Reshaping a nanobody against the phosphocarrier protein HPr

Our target was HPr from Actinomycetes, a small protein that relays phosphoryl groups in bacterial sugar uptake.

The target sequence: MFSKTVKVGSSVGLHARPAAKVAQAAADFAEPVTIRSEKGEPVDASSVMMLMTLAAGQGDTLIVESENEAAVRAVSYVLGKDLDI

The starting nanobody: QVKLQESGGGLVQPGESLTLSCAVSVRGFSLYYFGWYRQAPGKQREMVASIVGTGITYYLDSVKGRFTVSRDNTKNTVKLQMNSLKPEDTAIYYCNAAYAEGPTLWEYWGQGTQVTVSS

Backbone model:
């Protein structure tokens, strides 16, 4: 199990559009990818709806986890970018 | 299928308020995510506020504390209350509806309503 801590890059937060980009990155991998806040329950990173339940704003710390290290890196990269517009 | 009609735009002075409304014609309104975007001349369209089915909201930093997005699942309407308006808020405001299935997002847009803030 690999994990990486990432600060949300999207300037408005993890709303539907940046959540969709994150979910698409997670969906490229066969292994499940989860995302959680530091004290929260993990959500399916390939689900736009579940990602938005995190209610994450810009700069909020999230933890990306998967059995596939490449998936963790790919999803963390996308999550950390400013994907607005 | 999904139709969005904005209303409530107009010309106001700095410091005044406006309420934008979006009438949404869709089956399963409660399943949709809604947002307000704006586009000023020569600029890219930017997200201003968003509200999801559970009531979670997102705001552009420059409008936090001044703007409030809300939804009425009974009347199928989405509203944007805009207080303490500034000249930099001048733009065409668009209602956006989104539906997600797994990683896929489907988006729908209204025609827009003009908001002009001038002294």
């Amino acid at each position: 199990m690999f994990s990486k801590t990432v600060k949300v890059g999207s300037s408005v937060g993890l709303h539907a559009r940046p959540a969709a980009k994150v979910a698409q990155a997670a969906a490229d991998f066969a292994e499940p990818v989860t995302i959680r806040s530091e004290k929260g329950e993990p959500v399916d990173a390939s689900s736009v709806m579940m990602l938005m339940t995190l209610a994450a704003g810009q700069g909020d710390t999230l933890i990306v986890e998967s059995e596939n290290e490449a998936a963790v890196r790919a999803v963390s990269y996308v999550l950390g970018k400013d994907l607005d517009i | 299928q999904v139709k969005l009609q904005e209303s409530g735009g107009g010309l106001v002075q700095p410091g005044e308020s406006l309420t934008l409304s979006c009438a949404v014609s869709v089956r399963g309104f409660s399943l949709y995510y809604f947002g307000w975007y704006r586009q000023a001349p020569g600029k890219q369209r930017e997200m201003v506020a968003s509200i999801v089915g559970t009531g979670i909201t997102y705001y552009l930093d420059s409008v936090k504390g001044r703007f409030t997005v809300s939804r009425d699942n009974t009347k199928n309407t989405v509203k944007l209350q805009m207080n303490s308006l500034k000249p930099e808020d001048t733009a065409i405001y668009y209602c956006n509806a989104a539906y997600a299935e797994g990683p896929t997002l489907w988006e729908y847009w209204g025609q827009g309503t003009q908001v002009t803030v001038s002294s």

The site on HPr comprised a loop from Val12 to His15, a helical stretch from Ala16 to Ala27, and a second patch from Ser46 to Ala56, rich in nonpolar side chains. Numbering runs sequentially along each chain rather than following an antibody scheme.

All structures and effects on binding described here came from computation, not experiment. Each mutant was built on, and compared with, the best design so far, which I'll call the reference.

1. With S50Q and P103Q, predicted affinity increased. In the binder's CDR2, Ser50 had only grazed the target's His15, whereas the longer Gln50 hydrogen-bonded to the backbone of Ala16. In CDR3, Gln103 kept proline's contacts with the target's Ala23, Gln24 and Ala27, and added hydrogen bonds from its backbone to Gln24 and to the backbone of Ser46. Unlike proline, glutamine has a backbone NH to offer. Either swap could have helped, and both entered the reference.

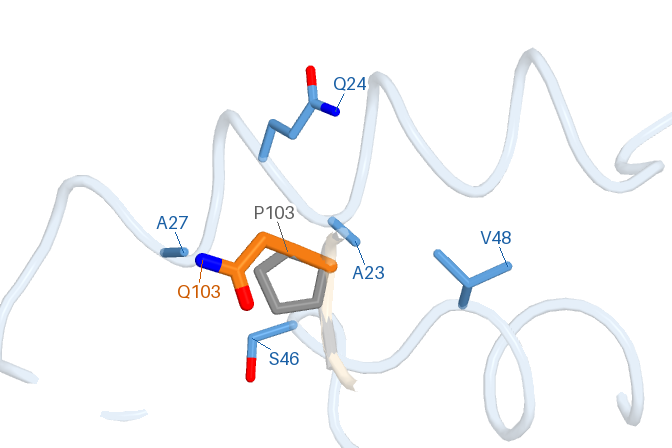
P103Q near the target's Ala23, Gln24, Ala27 and Ser46, with the old side chain gray, the new one orange and target residues blue. Dashes in these pictures mark polar contacts in a single prediction; the description keeps to bonds found in a majority of the models.

2. Engineered into the reference, I56S and Y59M greatly loosened predicted binding. In CDR2, Ile56 had rested against the target's Thr53 and Ala55, while Tyr59 just brushed Val12. The mutant could not be placed reliably on HPr. Small, polar serine probably gave up useful nonpolar contact, though the methionine may have hurt too.

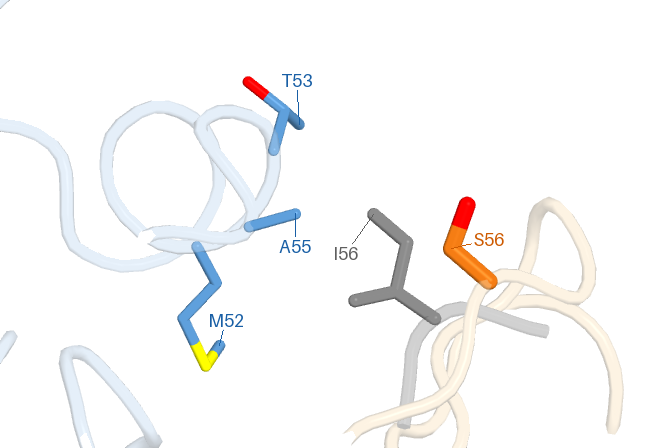
I56S beside the target's Met52, Thr53 and Ala55.

3. Once G102R and L105E were in the sequence, computed affinity was far lower, and the binding mode became uncertain. In CDR3, Gly102 had made a backbone-to-backbone hydrogen bond with the target's Val48, and Leu105 had lain against Ala16, Arg17 and Ala20. Arginine may have crowded that close approach, and glutamate probably suited the alanines poorly, despite the positive charge nearby.

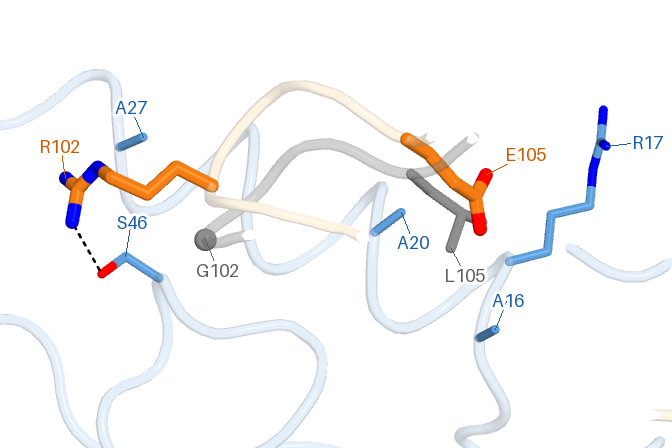
L105E and G102R with the target's Ala16, Arg17, Ala20, Ala27 and Ser46.

4. For Y59A with E107K, modelled binding deteriorated sharply. The binder's Glu107, in CDR3, had formed a salt bridge with the target's Arg17, so lysine would have set like charges together. That was a plausible cause, but alanine also removed the ring of Tyr59, and no dependable complex emerged to separate the two.

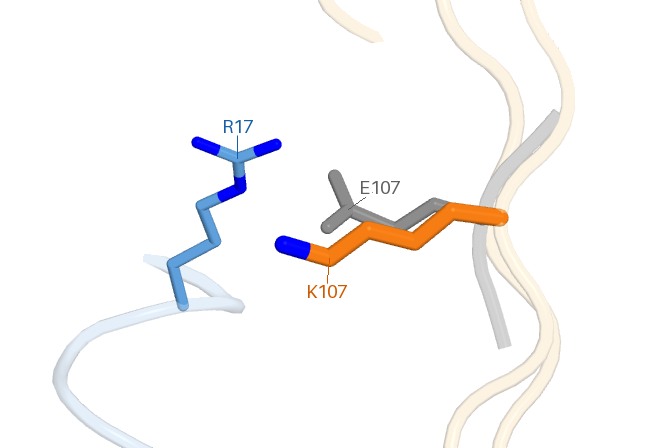
E107K near the target's Arg17, with the mutant laid onto the earlier design's pose.

5. Y58E with Y59F greatly weakened predicted affinity. In CDR2, Tyr58 had touched the target's Gly13, Leu14, His15 and Ala55 and hydrogen-bonded to the backbones of Leu14 and Met52, spanning both parts of the site. Glutamate could hardly replace that broad ring, I suspect, although Tyr59 lost its hydroxyl at the same time. The mutant's placement was unresolved.

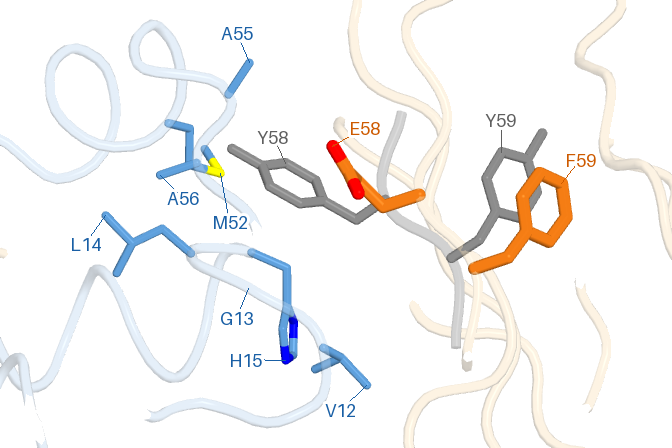
Y58E and Y59F with the target's Val12 to His15, Met52, Ala55 and Ala56.

6. Carrying I56A and E107D, the binder fell far short of the reference in the prediction and had no settled orientation. Both swaps shortened a side chain. Alanine might no longer have reached the target's Thr53 and Ala55, and aspartate, though still negative, might have missed Arg17.

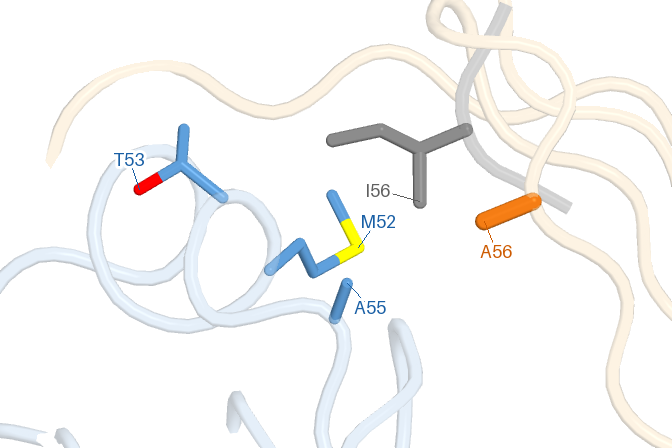
I56A beside the target's Met52, Thr53 and Ala55.

7. With Y33S alone, expected affinity dropped steeply. The binder's Tyr33, in CDR1, had leaned on the target's Met52, and with serine there the model found no convincing complex. Aromatic rings pair well with methionine, so this reference may have relied on that contact.

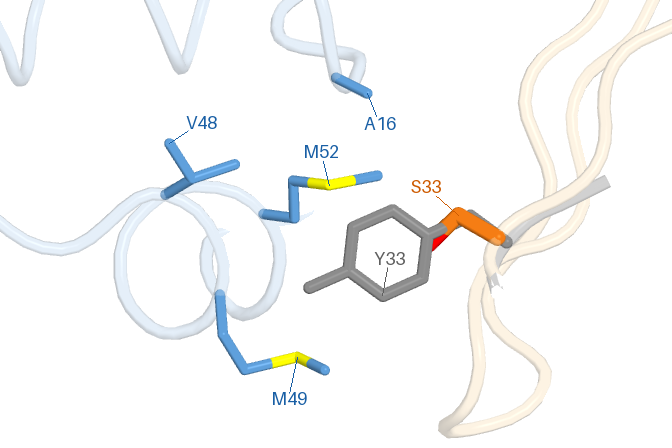
Y33S laid onto the earlier design's pose, near the target's Ala16, Val48, Met49 and Met52.

8. Introduced into the reference, Q103T loosened predicted binding. Threonine still touched the target's Ala23 and Gln24 and kept the hydrogen bond to Gln24. It lost Ala27, however, and met Ser46 without the backbone hydrogen bond. The shorter, branched side chain apparently fitted less well, so we kept Gln103.

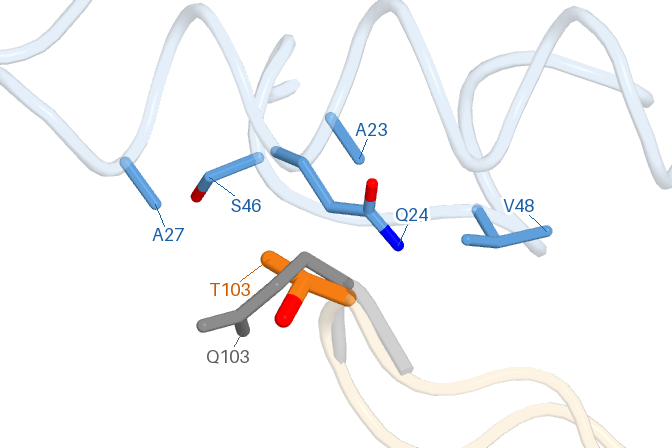
Q103T among the target's Ala23, Gln24, Ala27, Ser46 and Val48.

9. Once V52L and I56V were in place, computed affinity was lower. At the binder's position 52, in CDR2, leucine touched the target's Met52 just as valine had. Val56 kept Ala55 but lost Thr53, suggesting that isoleucine's extra carbon was useful, though the leucine may have shared the blame.

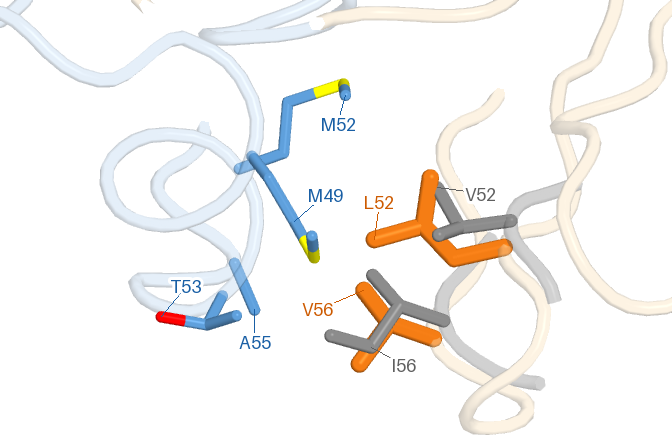
I56V and V52L with the target's Met49, Met52, Thr53 and Ala55.

10. For V52Y, modelled binding deteriorated severely, leaving no trustworthy placement. The binder's compact Val52 had sat against the target's Met52, and I would infer that there was too little room for a tyrosine ring.

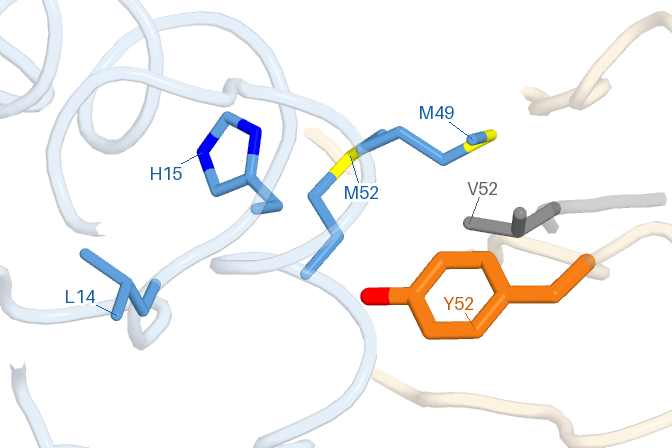
V52Y near the target's Leu14, His15, Met49 and Met52.

11. V52I with Y99F improved predicted affinity. Isoleucine kept the contact with the target's Met52, perhaps filling the space better while retaining valine's branching close to the backbone. Position 99, in CDR3, had no consistent contact with HPr as either residue. The contacts did not reveal which swap mattered, and both were carried into the new reference.

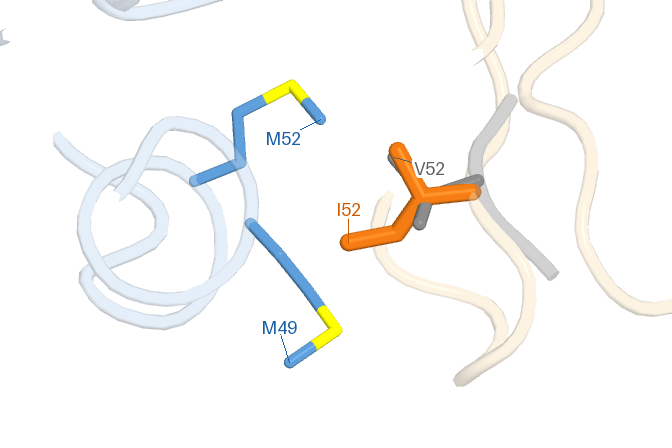
V52I beside the target's Met49 and Met52.

12. Given I52W, the binder was computed to perform far worse than the reference. The contact between its Ile52 and the target's Met52 gave way to an uncertain complex. As with tyrosine, a large aromatic side chain seemed more than this spot could hold.

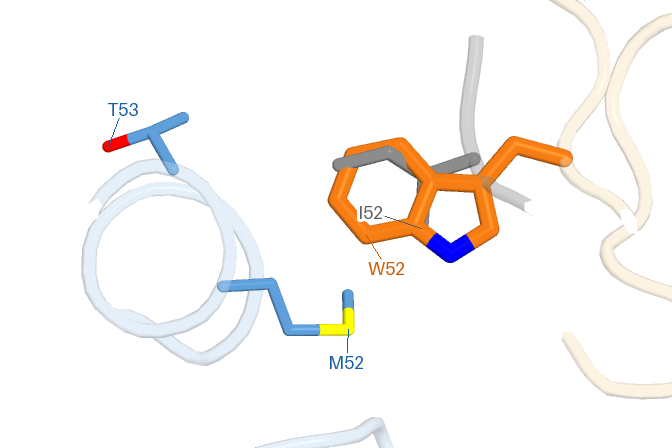
I52W near the target's Met52 and Thr53.

13. With I52L and G102S, predicted affinity decreased. Leu52 still met the target's Met52, and Ser102 retained the backbone hydrogen bond to Val48, so the contacts left the decline unexplained. Leucine's different branching or the loss of glycine's flexibility might have been responsible.

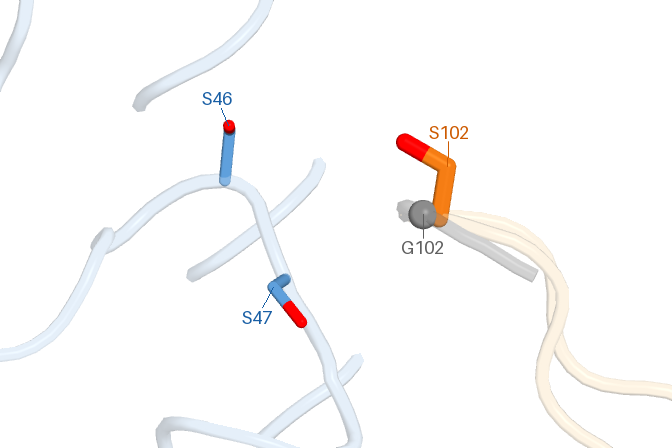
G102S beside the target's Ser46 and Ser47.

14. Built into the reference, Y59Q and L105R loosened modelled binding drastically, and no reliable arrangement was found. Arginine at the binder's position 105 would have put a positive charge beside the target's Arg17, where leucine had offered nonpolar contact. But Tyr59, with its light touch on Val12, changed too, so charge was only one candidate.

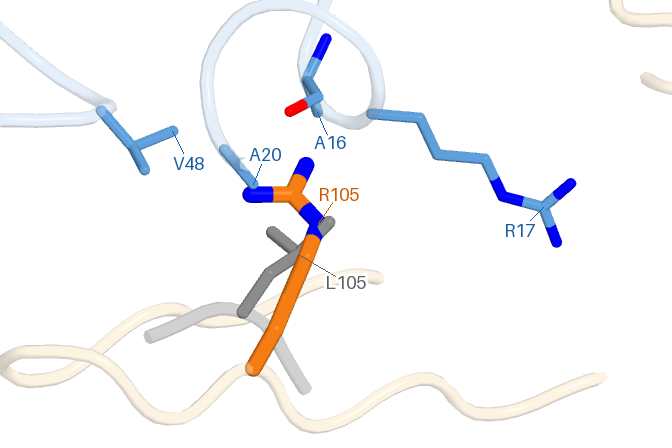
L105R laid onto the earlier design's pose, near the target's Ala16, Arg17, Ala20 and Val48.

15. Once G102F and L105W were present, expected affinity was much lower, with the complex poorly defined. Both swaps added large rings where CDR3 had closely approached the target, at Val48 and along the helix from Ala16 to Ala20. Crowding seemed likely, since even a nonpolar side chain has to fit.

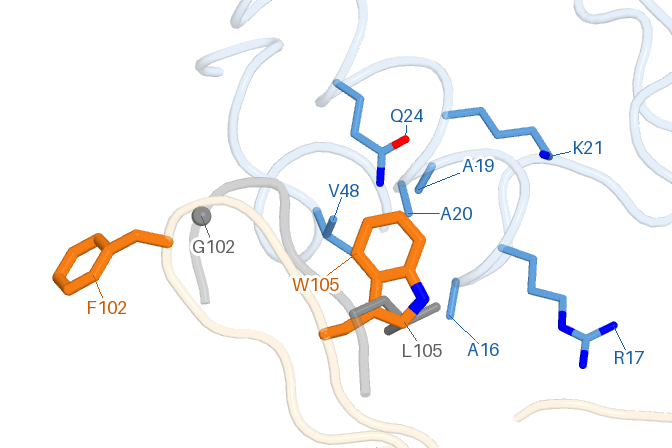
L105W and G102F laid onto the earlier design's pose, with target residues including Ala16, Arg17, Ala20 and Val48.

16. For Y58Q with E107Q, computed binding fell away sharply, and the binder's position was left in doubt. Glutamine can hydrogen-bond, but it lacked both the ring that Tyr58 had set against the target's Gly13 to His15 and the charge that Glu107 had offered Arg17. Either loss could have been costly.

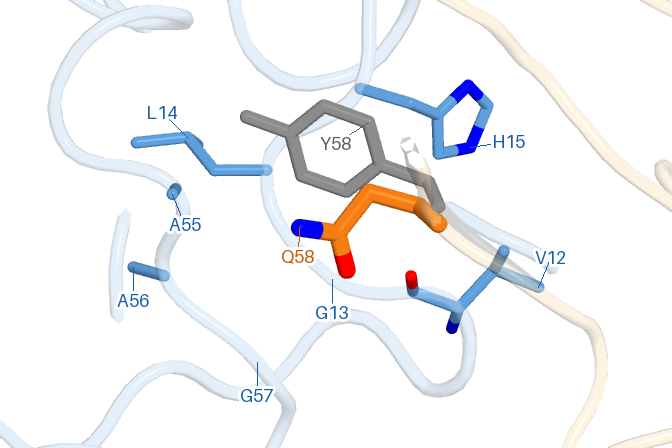
Y58Q laid onto the earlier design's pose, near the target's Val12 to His15 and Ala55 to Gly57.

17. Y33I with Q50Y severely weakened predicted affinity, and no credible complex resulted. The binder's Tyr33 had touched the target's Met52, and Gln50 had hydrogen-bonded to the backbone of Ala16. A rigid tyrosine may have been unable to reproduce that bond, though the isoleucine's part remained unknown.

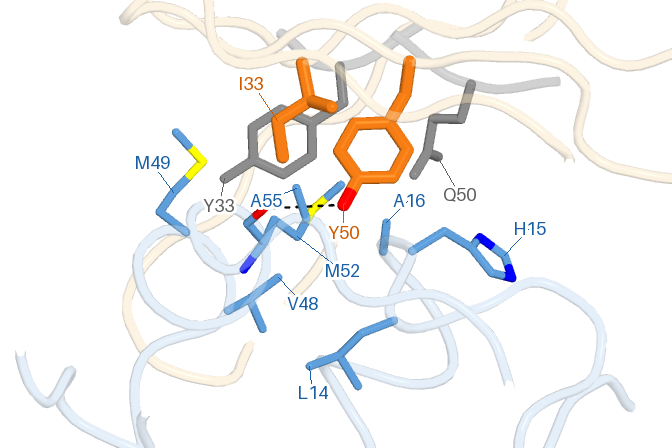
Q50Y and Y33I with the target's Leu14 to Ala16, Val48, Met49, Met52 and Ala55.

18. With Y59W alone, the binder greatly underperformed the reference in the model and could not be positioned with confidence. Tyr59's faint contact with the target's Val12 did not explain this. Perhaps it supported the shape of CDR2 beside Tyr58. That made the earlier swaps at position 59 real suspects in their own mutants.

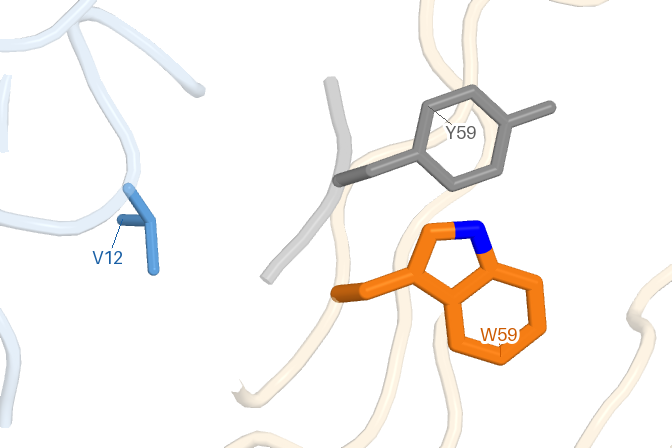
Y59W near the target's Val12.

19. With Y33S, now tried on the reference containing Ile52 and Phe99, predicted affinity increased, and the swap was kept. Ser33 only skimmed the target's Met52, where tyrosine had made fuller contact, so the contacts did not explain the gain. The same swap had been very damaging in mutant 7. Possibly the binder's Ile52 now covered that methionine well enough to make the ring dispensable, but Phe99 was also new.

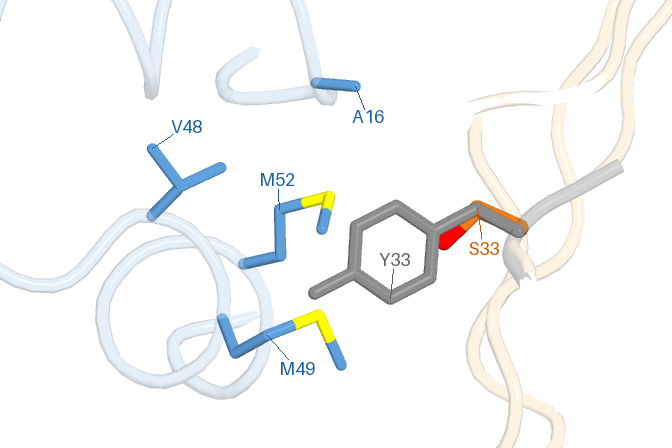
Y33S near the target's Ala16, Val48, Met49 and Met52.

That mutant was the best overall, carrying Y33S, S50Q, V52I, Y99F and P103Q. It had a confidently modelled interface and was predicted to bind far better than the starting nanobody.

Its sequence: QVKLQESGGGLVQPGESLTLSCAVSVRGFSLYSFGWYRQAPGKQREMVAQIIGTGITYYLDSVKGRFTVSRDNTKNTVKLQMNSLKPEDTAIYYCNAAFAEGQTLWEYWGQGTQVTVSS

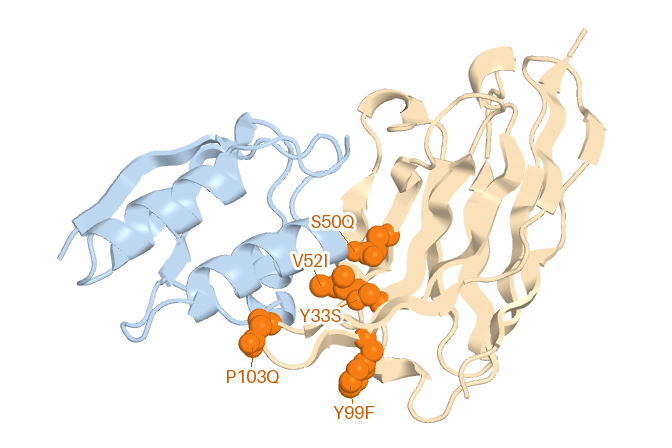
The final complex, with HPr pale blue, the binder pale orange and side chains that differ from the start as orange spheres.

So what did this target want? In CDR2, the predictions favored Tyr58, spanning the His15 loop and the backbone around the target's Met52, and Gln50, hydrogen-bonding to the backbone of Ala16. They favored medium-sized, branched, nonpolar side chains on the neighboring patch, with the binder's Ile52 against Met52 and its Ile56 against Thr53 and Ala55.

In CDR3, they favored Gly102 and Gln103 for backbone pairing with the target's Val48 and Ser46, Leu105 against the helix at Ala16 and Ala20, and the negative Glu107 opposite Arg17. The binder's framework contributed untested contacts as well, with Tyr37 and Trp109 at Arg17, and Met47 and Leu60 at Val12.

The predictions argued against large rings at the binder's position 52 and against disturbing Tyr59. Less firmly, because those swaps came in pairs, they disfavored shrinking Ile56, replacing Tyr58, adding bulk at 102 or 105, and placing positive charge near the target's Arg17. Serine at the binder's position 33 was favored only with Ile52 and Phe99 present, so a swap's predicted value could depend on the rest of the sequence.